# A two-helix minibinder against a putative O-methyltransferase

The site on this putative O-methyltransferase from Actinomycetes poses a problem of mixed chemistry. Leucines and small residues on a helix and neighboring strands form a largely nonpolar surface with charged groups at its edges. A binder must cover that surface without stranding polar groups away from water.

Target sequence: MTPELLGFLERLYADGRDVDARRPDRLDRRRNLEPESAALLRSLVAGANPATVLELGTSNGYSTIWLADVVALTTVDNDPRRSADAAENLHAAGVSDRVRRIVADGAEILAGSGDGEWEFIFLDAERSLYVDWWTELQRTLAVNGLLVVDNVLSHADQVAEFRALVDTAEGFRSLVLPVGAGLLVIARQD

Starting binder, 65 residues: DEELLELLRELIREFLEEMDELDESGDDSEDARAARRAAFQNFVFVAAELASLIEEEQRRRRRRR

All structures and effects on binding described here are computed, not measured. Mutations always refer to the binder, and each mutant is made from, and compared with, the current lead, initially the starting design.

## The strands and the adjoining helix

The mutant L5D/L8A alters two leucines in the binder's first helix: L5 grazes target P178, and L8 packs against it. It is a poorer predicted binder. D5 still brushes the proline and A8 still rests on it, so the contacts explain little, although the pair offers less nonpolar surface to bury.

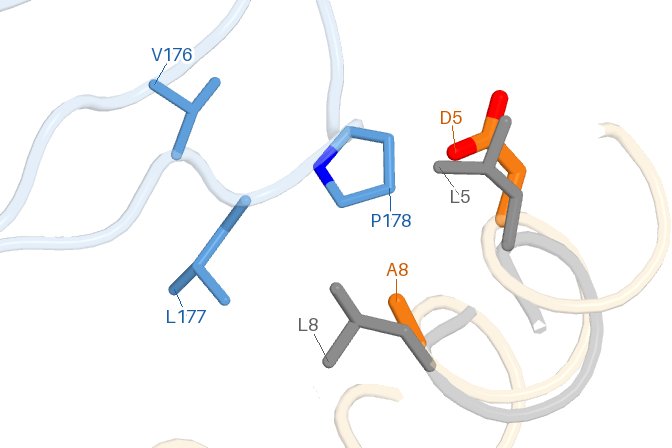
L5D/L8A near target V176, L177 and P178, with old side chains in gray, new ones in orange and target residues in blue. Throughout, dashed lines are the polar contacts of just the one model drawn; the description keeps to bonds found in a majority of the models.

In the second helix, A47D replaces an alanine that lightly touches target L175 and L177. The calculation disfavors it. The binder adopts a different pose in which D47 has no steady partner, plausibly because a carboxylate is costly to bury beside leucines.

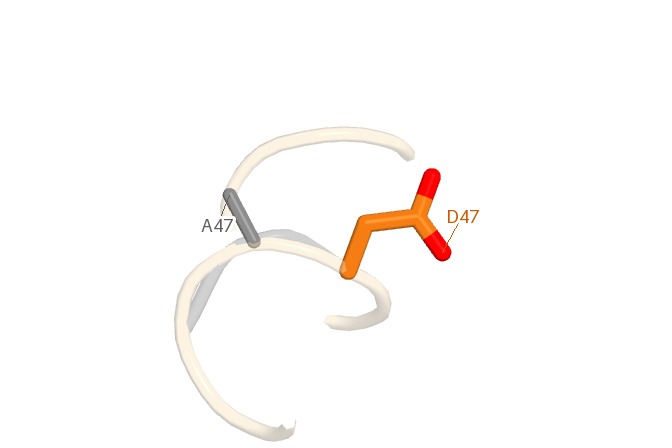
A47D, with the old binder laid onto the new pose and no target residue close enough to draw.

M19L/F40Y changes a methionine lying on target S43 and A46 and a phenylalanine lying on target L44, G47, A48 and L146. By the model, this mutant is far less likely to bind, and no reliable pose emerges. Leucine's branching or tyrosine's hydroxyl may fit badly, but the two effects cannot be separated.

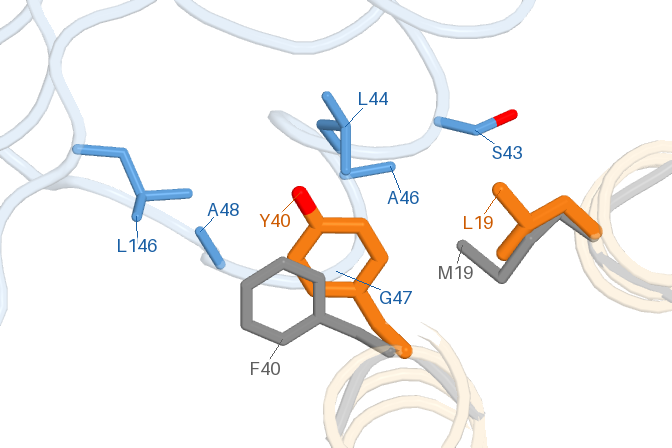
M19L/F40Y laid onto the earlier design's pose, with target S43, L44, A46, G47, A48 and L146.

## The charged edge and the aromatic contacts

In E17R/D23E, binder E17 has no steady target contact, whereas D23 forms a salt bridge with target R42 and a hydrogen bond to the backbone of target M1. The mutant is predicted to bind more tightly and becomes the current lead. R17 also finds no partner, while E23 keeps both interactions despite lying near the like charge of target D69. Glutamate's longer reach may ease the geometry, though an indirect contribution from R17 remains possible.

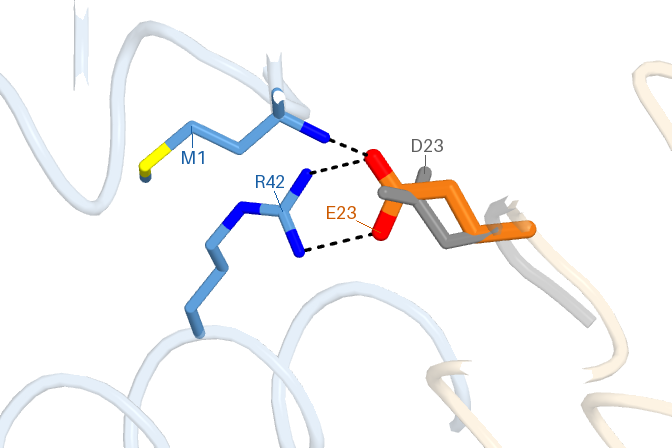
D23E beside target M1 and R42.

F40Y/V44A combines the change to the ring over target L44, G47, A48 and L146 with trimming of a valine that skims target L175. The result is a much poorer predicted binder. Y40 occupies the same patch, but A44 loses contact and binder F43 leaves target L40. Binder L8 gains target L175 and L177, and binder A51 gains L175. This redistribution suggests a shift in packing, which either mutation could cause.

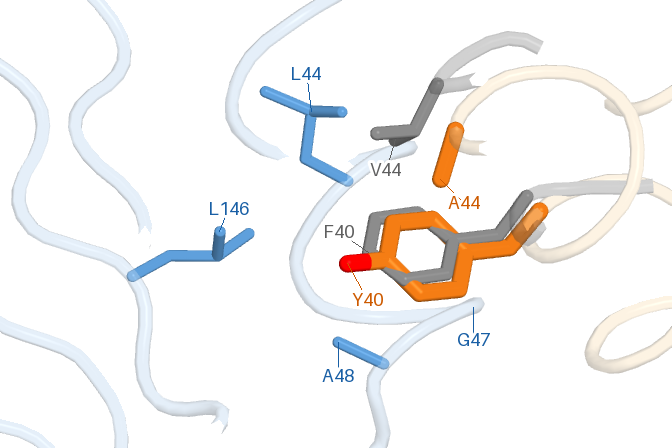
F40Y/V44A with target L44, G47, A48 and L146.

I12W/F40L enlarges the isoleucine that sits on target L40 and L177 and shrinks the phenylalanine on the patch around target G47. It is strongly disfavored by the calculation, which cannot place the binder with confidence. Tryptophan may crowd the leucines, or L40 of the binder may cover less than the flat ring did.

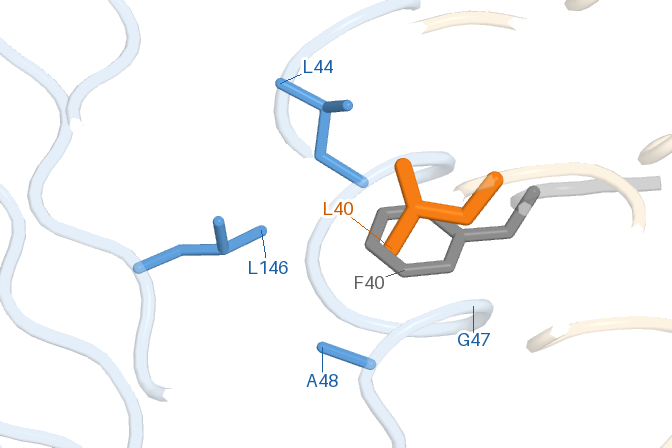
F40L with target L44, G47, A48 and L146.

F40H/V44F changes that same phenylalanine along with the valine bordering target L175. Predicted binding is far weaker, again without a dependable pose. Histidine brings polar nitrogens to a nonpolar patch, and F44 may need more room than exists. Every mutant at position 40 carries a second mutation, so the case for phenylalanine is consistent but indirect.

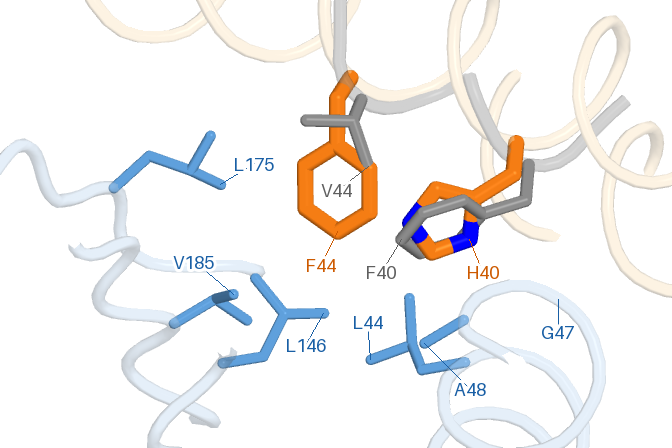
F40H/V44F with target L44, G47, A48, L146, L175 and V185.

E23W/F43I replaces the glutamate engaging target M1 and R42 and the ring packed against target L40, L44 and L177. The model finds binding much less likely and settles on no convincing arrangement. Tryptophan cannot form the salt bridge, and isoleucine probably spans the leucines less well; either could account for the outcome.

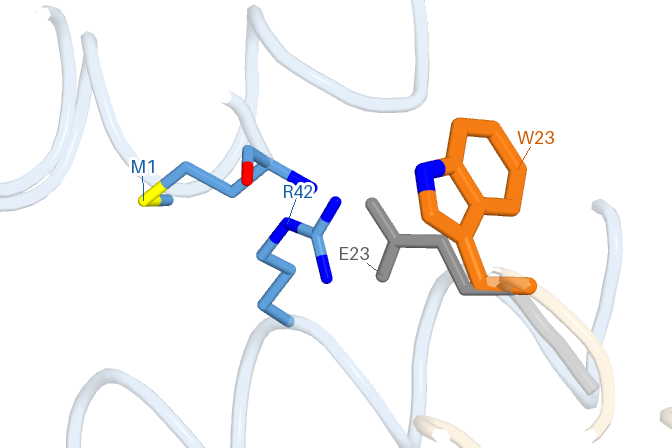
E23W laid onto the earlier design's pose, beside target M1 and R42.

## Positions in and around the helical contact

L22I exchanges a binder leucine that makes no lasting contact with the target. Predicted binding is essentially unchanged, and the current lead stays. I22 likewise remains out of contact, which probably explains the tolerance.

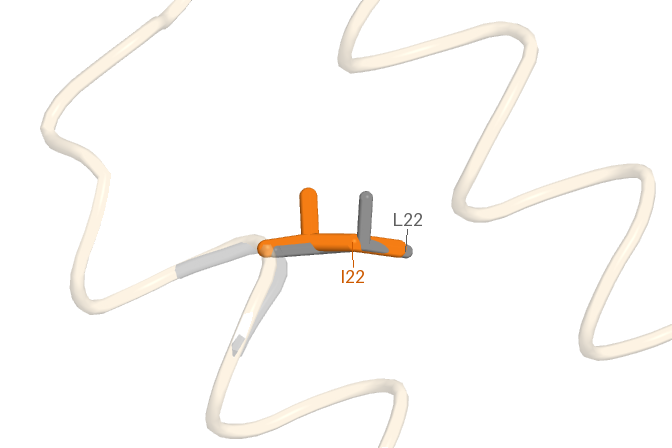
L22I, with no target residue close enough to draw.

In R37N/F43K, the arginine only brushes target G47 and N49 in the current lead, while the phenylalanine packs on target L40, L44 and L177. This mutant is predicted to bind far more weakly and has no well-defined pose. A lysine charge among leucines is the likelier cause, although R37N is not tested alone.

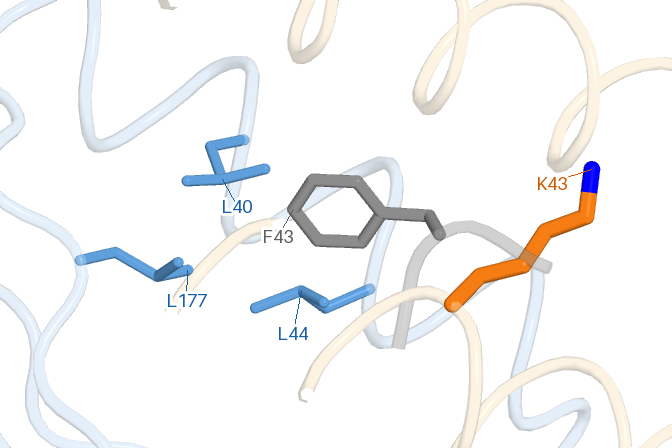
F43K with target L40, L44 and L177.

L8I/F15H alters the leucine on target P178 and the phenylalanine on target L40 and S43. The calculation heavily disfavors it and yields no trustworthy complex. Since isoleucine preserves nonpolar character, suspicion falls mainly on the more polar histidine, though this pair cannot establish that.

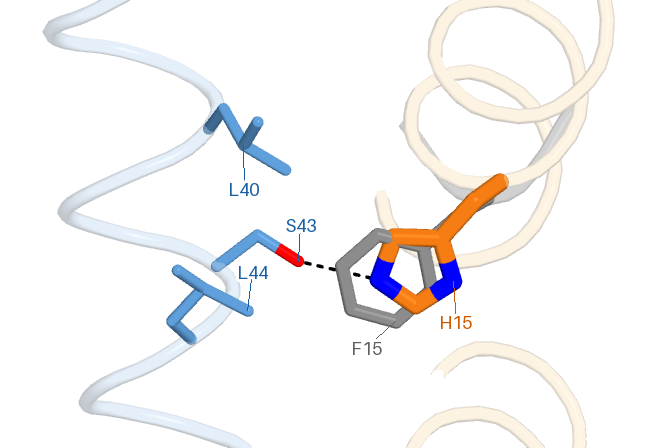
F15H with target L40, S43 and L44.

E23Q neutralizes the glutamate that pairs with target R42 and bonds to the target M1 backbone, while keeping nearly the same shape. The mutant is a far poorer predicted binder. Q23 still hydrogen-bonds to R42, but the salt bridge and backbone bond disappear, and binder F43 loses target L40. This single mutation suggests that the negative charge matters, outweighing any repulsion from target D69.

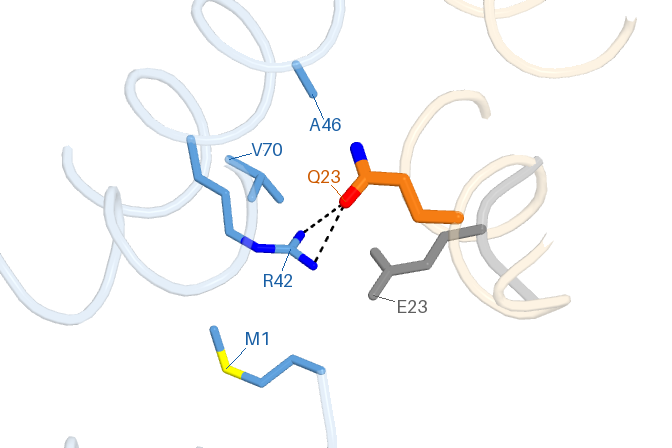
E23Q with target M1, R42, A46 and V70.

## The second helix and the rim of the site

E55K reverses the charge of a binder residue with no steady target contact. The calculation favors it, and it becomes the current lead, retaining E17R/D23E. K55 only grazes target S174, too little to explain the gain. A positive charge may suit the neighborhood of target D167 better than a negative one.

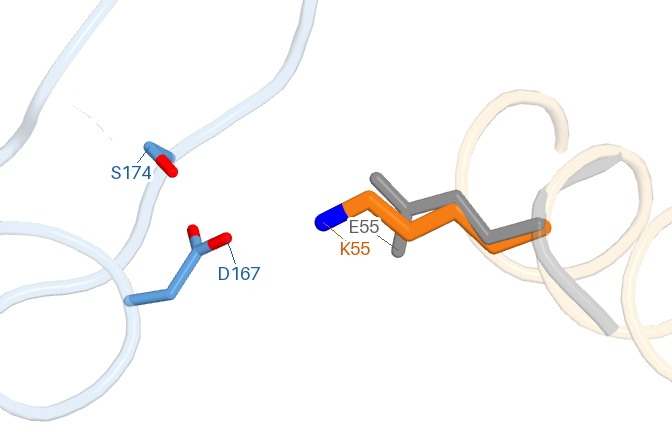
E55K near target D167 and S174.

L8I/S52T changes the leucine on target P178 and a serine without a regular partner. This mutant is more likely to bind, by the model, and takes over as the current lead. I8 packs on target L175 and L177 as well as P178, and T52 hydrogen-bonds to target R173. Binder F15 gains target L44, while binder R9 and L16 lose target P178 and A39, respectively. Broader strand packing and the new bond may both contribute. Because I8 is accommodated here, F15H looks the likelier liability in the earlier pair.

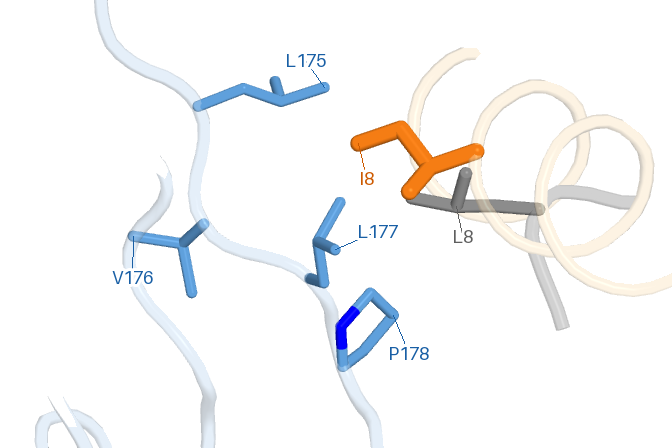
L8I with target L175, V176, L177 and P178.

R33V replaces a binder arginine that has no persistent target contact. Predicted binding weakens sharply. V33 just reaches target N49, and binder L5 and R9 pick up target P178, but I8 loses target L175 and L177 and the bond from T52 to target R173 breaks. These distant changes have no clear local explanation. Valine, a poorer helix former, may disturb how the second helix sits.

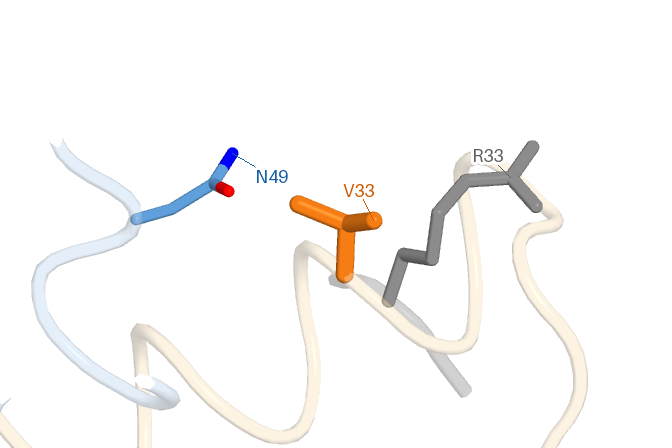
R33V beside target N49.

## The assembled interface

The best design carries L8I/E17R/D23E/S52T/E55K. It is a far better predicted binder than the start, with a confidently modelled interface in which binder A51 packs on target L175 and K55 hydrogen-bonds to the backbone of target D167.

Final sequence: DEELLELIRELIREFLREMDELEESGDDSEDARAARRAAFQNFVFVAAELATLIKEEQRRRRRRR

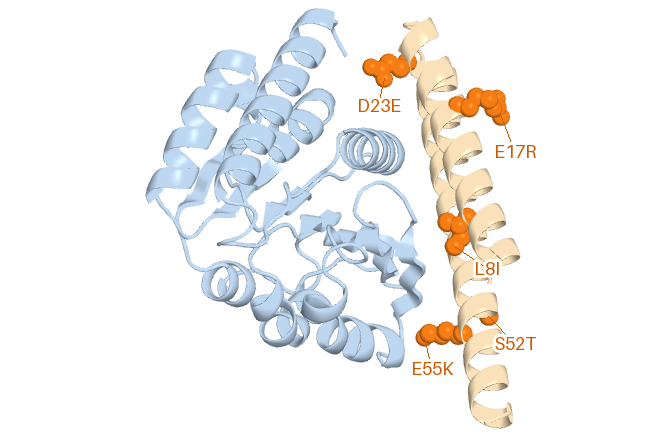
The final complex, with the target in pale blue, the binder in pale orange and side chains that differ from the start as orange spheres.

The predictions favor a continuous nonpolar face on the binder. I8 and I12 supply branched aliphatic side chains for target L175, L177, P178 and L40, while L16 and M19 follow the target helix at L40, S43 and A46. Phenylalanines at binder positions 15, 40 and 43 surround target L44, with F40 extending over target G47, A48 and L146. The evidence for these side chains comes from contacts and paired mutations, so their individual importance is uncertain.

At the edges, the predictions favor a carboxylate at binder position 23 facing target R42, lysine at 55 and, less certainly, threonine at 52 facing target R173. They argue against neutralizing position 23, placing aspartate at 47, or putting polar or smaller side chains in place of the three phenylalanines. They also favor keeping arginine over valine at 33, a reminder that a residue outside the contact surface is not necessarily free to change.